The target was large ribosomal subunit protein bL12.

Target sequence: MANLEKLVEDLSALTVLEAAELSKMLEEKWGVSAAAPVAVAAAPAAGGGEAAPAGEEQTEFTVVLTAGGDKKINVIKEVRGVRPDLGLKEAKDLVEGAPQNVKENVSKQEAEEIKKKLEEAGASVQIK

Starting antibody Fv, numbered sequentially along each chain: VH: EVQLVQSGAEVKKPGASVKVSCKASGYTFTDYTMHWVRQAPGQGLEWIGGIILGDGETYYRRKFQGRVTMTADTSTSTVYMELSSLRSEDTAVYYCARNLGISTTVTAVAAYWGQGTLVTVSS VL: DVQVTQSPSSLSASVGDRVTITCRSSQSAQDEDGFDILSWYLHKPGKAPQLLIYDADLRASGVPDRFSGSGSGTDFTLTISSLQPEDFATYYCLQSSDDTNTFGQGTKVEIK

Computed backbone of the complex, before any changes:
Amino acid sequence: MANLEKLVEDLSALTVLEAAELSKMLEEKWGVSAAAPVAVAAAPAAGGGEAAPAGEEQTEFTVVLTAGGDKKINVIKEVRGVRPDLGLKEAKDLVEGAPQNVKENVSKQEAEEIKKKLEEAGASVQIK
Amino acid sequence: EVQLVQSGAEVKKPGASVKVSCKASGYTFTDYTMHWVRQAPGQGLEWIGGIILGDGETYYRRKFQGRVTMTADTSTSTVYMELSSLRSEDTAVYYCARNLGISTTVTAVAAYWGQGTLVTVSS
Amino acid sequence: DVQVTQSPSSLSASVGDRVTITCRSSQSAQDEDGFDILSWYLHKPGKAPQLLIYDADLRASGVPDRFSGSGSGTDFTLTISSLQPEDFATYYCLQSSDDTNTFGQGTKVEIK
Repeated sequence: MANLEKLVEDLSALTVLEAAELSKMLEEKWGVSAAAPVAVAAAPAAGGGEAAPAGEEQTEFTVVLTAGGDKKINVIKEVRGVRPDLGLKEAKDLVEGAPQNVKENVSKQEAEEIKKKLEEAGASVQIK
Repeated sequence: EVQLVQSGAEVKKPGASVKVSCKASGYTFTDYTMHWVRQAPGQGLEWIGGIILGDGETYYRRKFQGRVTMTADTSTSTVYMELSSLRSEDTAVYYCARNLGISTTVTAVAAYWGQGTLVTVSS
Repeated sequence: DVQVTQSPSSLSASVGDRVTITCRSSQSAQDEDGFDILSWYLHKPGKAPQLLIYDADLRASGVPDRFSGSGSGTDFTLTISSLQPEDFATYYCLQSSDDTNTFGQGTKVEIK
């Protein structure tokens, strides 16, 4: 949007009925529902299958480094890549202090990718 | 959300001093090293020095030793670089930059940069 | 003092070309545990520098995978596997030690 102040003024001028209709039109244009689970509001993409039924399928995973192995330098580099917010010393401490969580609240796909990289570097890894 | 906002352009005469500020927000100020880097017209990037905000230690490139002072005000999350005895070759854009991750050394992985401050030294 | 030399100082290339830039340091970039503390930056006029690669071969967040770093000790390479229009810029390596950081002189990549 080029002018958010203008948009706010225009939206504020709507009657309650017009606001309800605009909400409906936006739901259709964006491919979402106001009654959908909360993840839909944070995910503007209209991809199908993003929400799984609650209770049957875990959607957030934690990658746990259970052991750093014999070649810790490679594992520490991979941890640095996954967690760039850690300084080098902090990444060394994480690997040397295994078992440790490497990254929390990630998708299954991301968790499997991280696990693969760490195992290729010589680490032992669990996803929980 | 990490932001580094620098003070505005300066015009100085040879022999004067300049003090450039860099206000940080969006992170824990004292966890990181702040660097200063400059680029003179037609030249490459040049590291000037850095300040480790956890303990206040400073490190300066040898050619600037004695002319540069880096300080910080933790209450305002602001780092300062003062360069004295200015010469025409000090005309440059000066950048502050923060390391990517938590840092307790002056080693640089400069991931977040200020917008730059033009300092012009002319008679 | 540490001397850091990039090669070439400039090059001309076309979109789609593979580009290789080298960085040679007079002192090893390795720390006591063998980690290479060397980073690569992209810089365009009027913009702040952008971190591309750190620790010799790790890509910073948001950096396309056409950028890769390699090397160890005193000799490092940045490779752009297929040059894109937005990649015409000046590239710098930065060698880090425990008391100083030294940029290479830069490599300007220009459109042919």

All structures and changes in binding described here were computed, not measured.

The first variant combined light-chain D31I and Y54L. D31 had formed a salt bridge with target K92, while the framework residue Y54 had rested against target R80 and hydrogen-bonded to its backbone. The modelled interface deteriorated, and the starting design remained the parent sequence. I31 only grazed target L88, L54 kept little contact with R80, and light-chain D55 lost its backbone hydrogen bond to target K77. The missing polar interactions probably mattered, although neither replacement could be blamed alone.

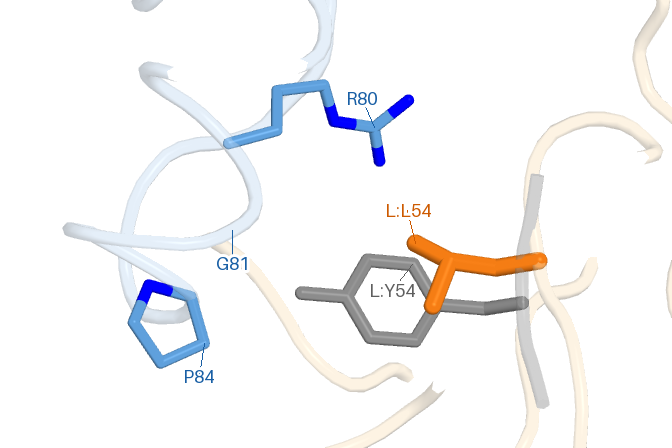
Light-chain Y54L is shown with the old side chain in gray, the new one in orange, and target R80, G81 and P84 in blue. These views use one predicted model apiece and draw its polar contacts as dashes; the text counts only contacts that most of the models share.

Heavy-chain L100F changed a CDR-H3 leucine that lay against target P84. The replacement was predicted to impair binding and was not kept. Phenylalanine still met P84, and neighbouring heavy-chain residues gained hydrogen bonds to target G87 and E90, but light-chain D55 lost its backbone bond to target K77. These mixed changes did not clearly explain the result.

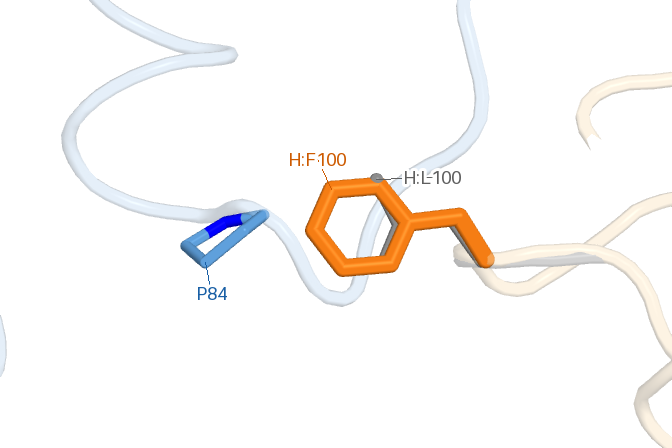
Heavy-chain L100F appears beside target P84, with the old binder superimposed on the new pose.

Light-chain D33F and I37W were introduced together in CDR-L1. D33 had leaned on target K92 and formed a salt bridge with it, whereas I37 had only brushed target L88. The predicted loss was large, and the pair was discarded. The antibody could no longer be placed reliably on the target. Two aromatic side chains may have crowded the loop, but their separate effects were unknown.

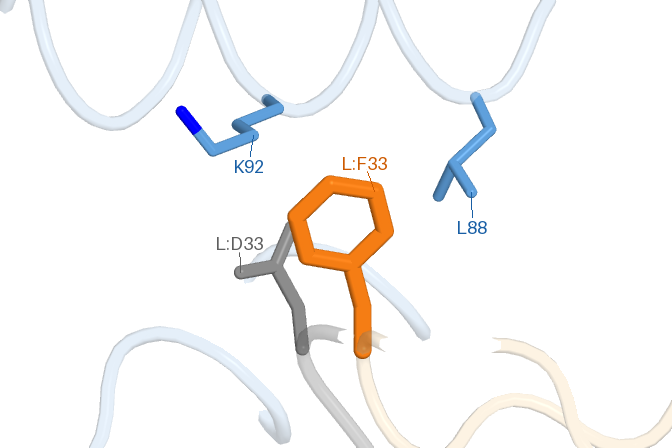
Light-chain D33F is shown near target L88 and K92.

The next variant paired heavy-chain I102S with light-chain F35G. I102 had made a backbone-to-backbone hydrogen bond with target D85, and F35 had contacted target I73, I76, K77, L88 and K92. Together the replacements were predicted to destabilize the complex, so the parent sequence stood. S102 kept the backbone bond and added another to target G87, but G35 retained only a faint contact with I73. Emptying a largely hydrophobic patch was a plausible cause, though it was not tested separately.

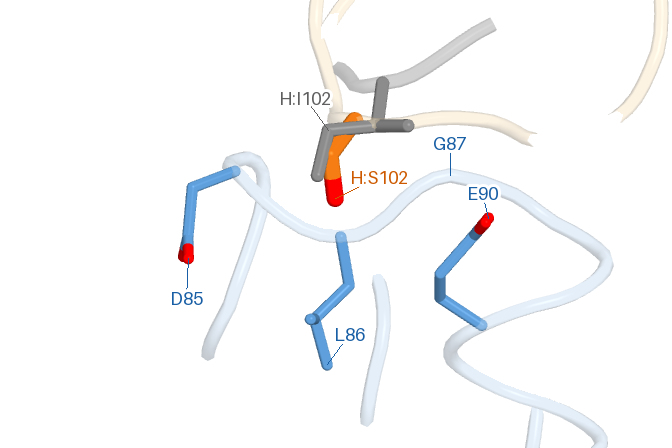
Heavy-chain I102S is shown alongside target D85, L86, G87 and E90.

Light-chain F35L alone put leucine in place of the ring that spanned target I73, I76, K77, L88 and K92. The modelled interface improved, and this variant became the parent sequence. Leucine settled against I73, while heavy-chain I102 gained a backbone hydrogen bond to target G87. Although it reached less of the target, a medium-sized side chain may have preserved hydrophobic contact while letting the loops seat more comfortably.

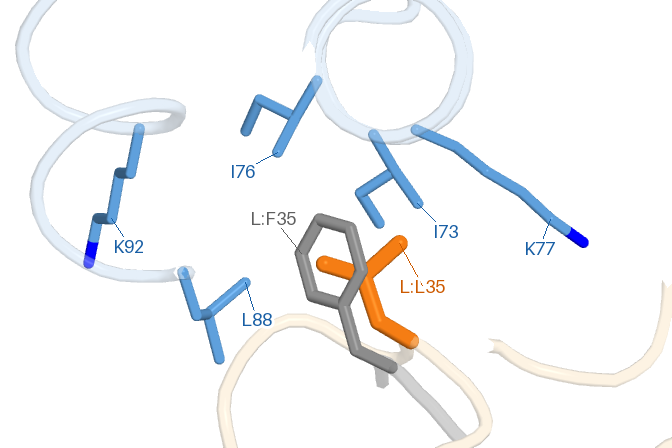
Light-chain F35L is shown among target I73, I76, K77, L88 and K92.

In CDR-L2, light-chain L58N replaced a leucine lying against target K77 and R80. This variant was predicted to bind worse and was set aside. Asparagine hydrogen-bonded to the backbone of K77, but the leucine's packing disappeared, as did the backbone bond between light-chain D55 and K77. Lysine and arginine have long nonpolar stems, which leucine probably covered better than a short amide could.

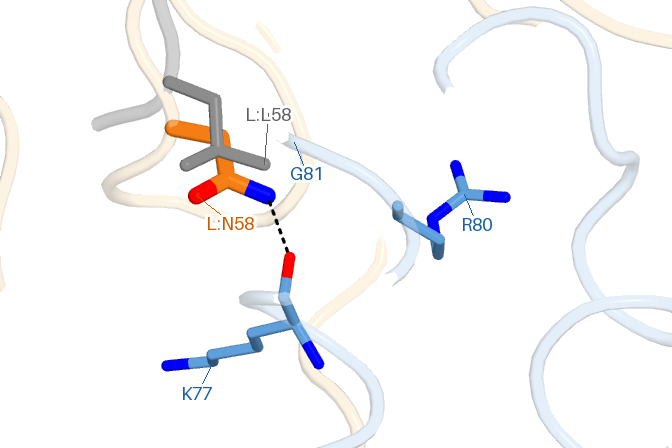
Light-chain L58N appears with target K77, R80 and G81.

Heavy-chain G101I added a side chain where glycine had skimmed the target loop at P84, D85, L86 and G87. It was predicted to impair binding severely, and glycine was retained. No dependable model of the complex emerged. This part of CDR-H3 may have passed too close to the target to admit a bulky side chain, or needed backbone angles that favor glycine.

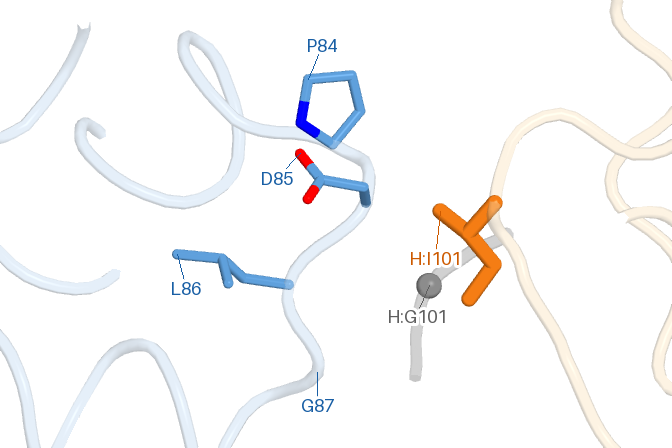
Heavy-chain G101I is shown beside target P84, D85, L86 and G87.

One position along, heavy-chain I102R replaced an isoleucine that contacted target E90 and shared backbone hydrogen bonds with target D85 and G87. The result was a predicted gain, and R102 joined L35 in the parent sequence. Arginine kept the E90 contact and the D85 backbone bond, lost the bond to G87, and formed salt bridges with both acidic residues. That attraction apparently outweighed the nearby positive charge of target R83.

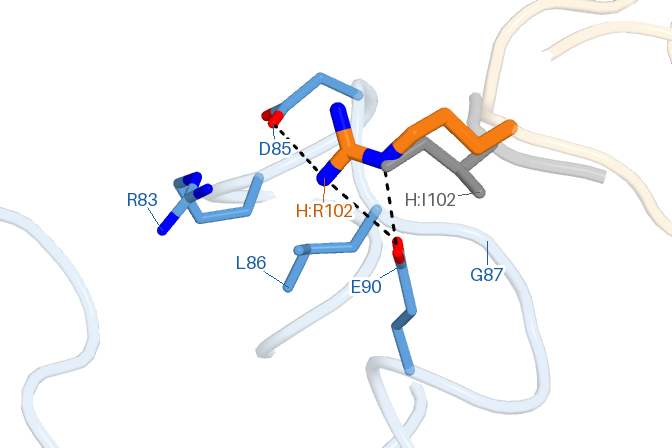
Heavy-chain I102R is shown with target R83, D85, L86, G87 and E90.

Heavy-chain R102N and V106F followed. R102 had bridged target D85 and E90, while V106 had no consistent contact with the target. The pair was predicted to destabilize the complex and was dropped. N102 made backbone bonds to target D85 and G87 and still touched E90, but formed no salt bridges, and F106 found no lasting partner. Loss of the charge was the likelier explanation, although an indirect effect of F106 remained possible.

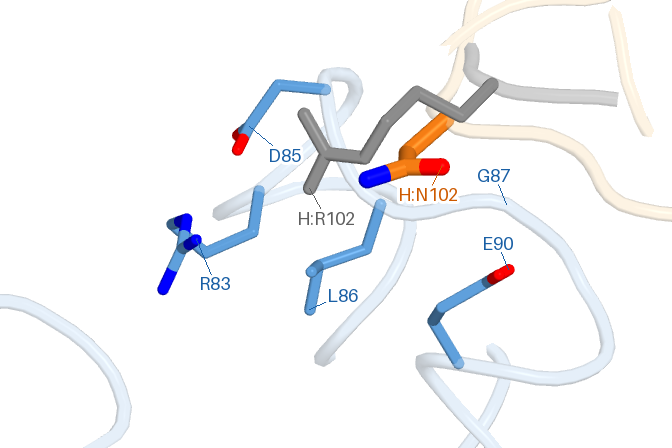
Heavy-chain R102N appears near target R83, D85, L86, G87 and E90.

Heavy-chain G101K substituted lysine for the glycine, now in light contact with target P84, D85 and L86. A large predicted loss left the parent sequence unchanged. The binding arrangement was too uncertain to assign contacts. Since a flexible, charged side chain fared as poorly as isoleucine, even near acidic D85, the constraint seemed to be space or backbone shape.

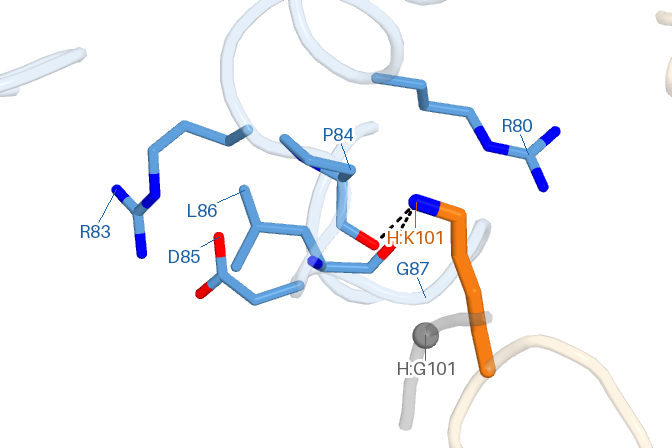
Heavy-chain G101K is shown with target R80 and the stretch from R83 to G87.

Light-chain Y54S exchanged the tyrosine that hydrogen-bonded to the backbone of target R80. The modelled interface deteriorated, so tyrosine stayed. Serine made no persistent contact with the target. It also carries a hydroxyl group but was presumably too short to reach, whereas the leucine tried earlier had no side-chain donor at all.

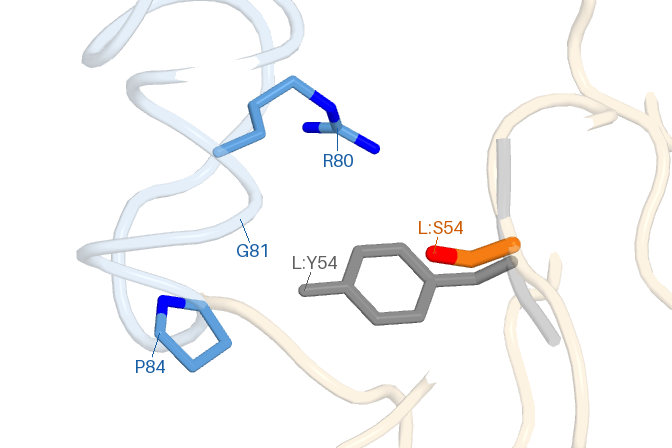
Light-chain Y54S is shown near target R80, G81 and P84.

Heavy-chain G101Y and R102Y replaced both the glycine bordering target P84, D85 and L86 and the arginine paired with target D85 and E90. This variant was predicted to bind much worse, and neither replacement was carried forward. Its position on the target could not be established. Bulk at position 101 could have sufficed, given the earlier variants there, but removing the arginine's charge may have contributed.

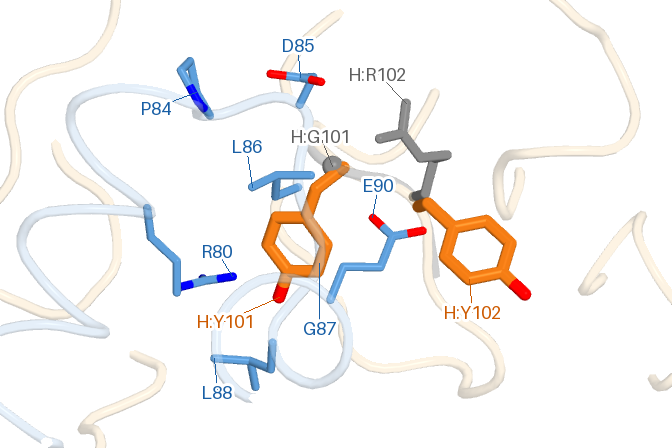
Heavy-chain G101Y and R102Y appear with target R80, P84 through L88, and E90.

Light-chain L58W revisited the leucine resting on target K77 and R80. The modelled interface deteriorated sharply, and leucine was kept. Tryptophan lay against target E78 and G81 instead, and light-chain D55 again lost its backbone bond to K77. The large ring probably could not occupy the leucine's place. Together with the asparagine result, this suggested that both shape and nonpolar character mattered here.

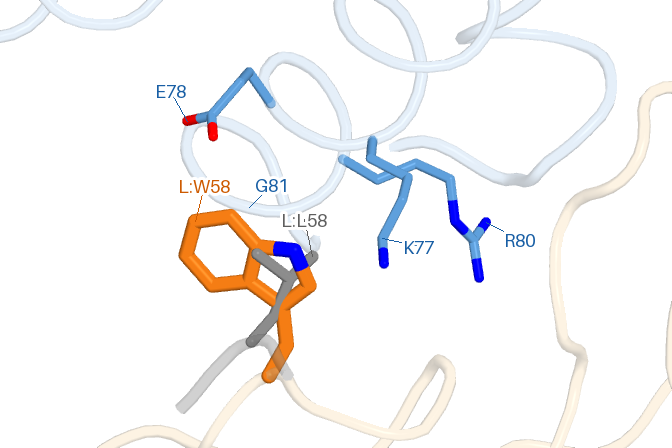
Light-chain L58W is shown beside target K77, E78, R80 and G81.

Light-chain D33N and D57T neutralized two aspartates, which had formed salt bridges with target K92 and K77, respectively. The combination was predicted to improve binding and entered the parent sequence. N33 hydrogen-bonded to K92 and stayed against it, T57 hydrogen-bonded to K77, and light-chain I37 closed onto target L88. Light-chain D31 and E32 also lost their salt bridges to K92, so the contacts did not readily explain the gain. Neutral groups may have been cheaper to withdraw from water or may have eased repulsion within these acidic loops, but neither replacement could be credited alone.

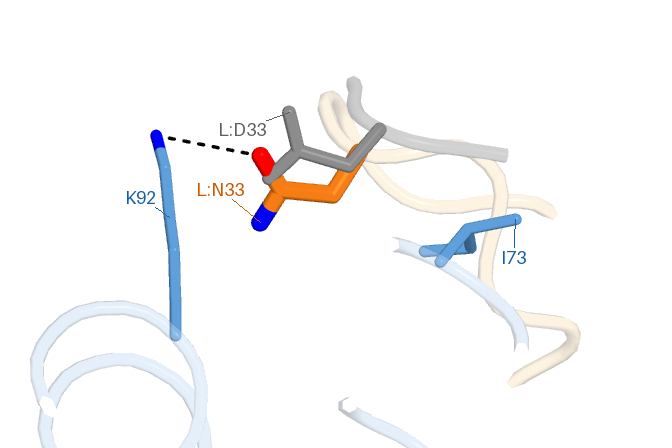
Light-chain D33N is shown with target I73 and K92, the old binder overlaid on the new pose.

Light-chain L35F restored the original phenylalanine where leucine now contacted target I73 and K77. The reversion brought a predicted loss and was not adopted. The ring reached target I73, I76 and L88, but light-chain N33 no longer lay against target K92, nor light-chain I37 against L88. Leucine had thus been preferred in two backgrounds, perhaps because the larger ring kept other binder residues from settling onto the target.

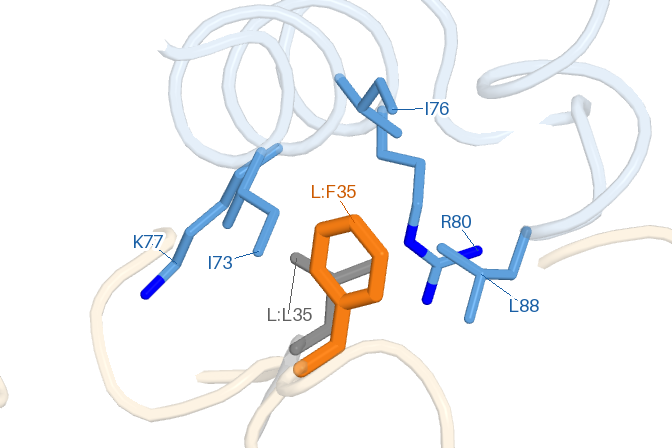
Light-chain L35F appears among target I73, I76, K77, R80 and L88.

The best design carried heavy-chain I102R and light-chain D33N, F35L and D57T. Its interface was modelled with confidence, and it was predicted to bind far better than the starting antibody.

Final sequence: VH: EVQLVQSGAEVKKPGASVKVSCKASGYTFTDYTMHWVRQAPGQGLEWIGGIILGDGETYYRRKFQGRVTMTADTSTSTVYMELSSLRSEDTAVYYCARNLGRSTTVTAVAAYWGQGTLVTVSS VL: DVQVTQSPSSLSASVGDRVTITCRSSQSAQDENGLDILSWYLHKPGKAPQLLIYDATLRASGVPDRFSGSGSGTDFTLTISSLQPEDFATYYCLQSSDDTNTFGQGTKVEIK

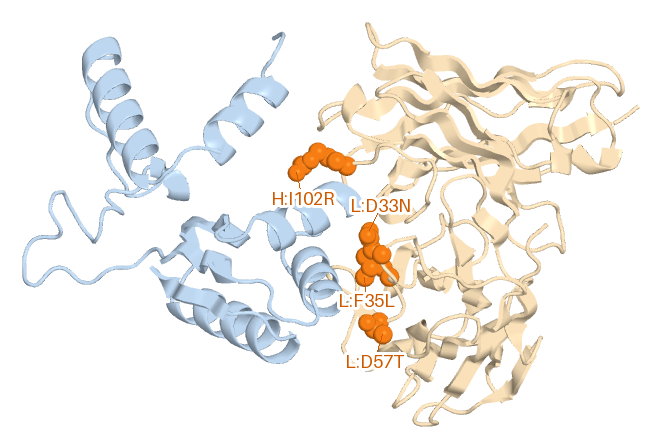
The whole final complex is shown with the target in pale blue, the binder in pale orange, and side chains that differ from the start as orange spheres.

Overall, the predictions favored a binder that met the target's P84 to G87 loop with CDR-H3 and the adjoining helices with the light chain. In the heavy chain, this meant leucine at 100 against target P84, glycine at 101, and arginine at 102 to pair with target D85 and E90.

In the light chain, they favored medium-sized aliphatic side chains: L35 against target I73 and K77, I37 against target L88, and L58 across target K77, R80 and G81. Polar contacts surrounded these, with light-chain Y54 reaching the backbone of target R80, and light-chain D55 forming a salt bridge with R80 and a backbone bond to K77. Neutral hydrogen-bonding residues at light-chain 33 and 57, tested as a pair, suited target K92 and K77 better than aspartates did.

The predictions weighed most heavily against bulky side chains at heavy-chain 101, tryptophan at light-chain 58, and aromatics at light-chain 33 and 37 together. They also disfavored phenylalanine at heavy-chain 100 or light-chain 35, and short polar residues at light-chain 54 or 58.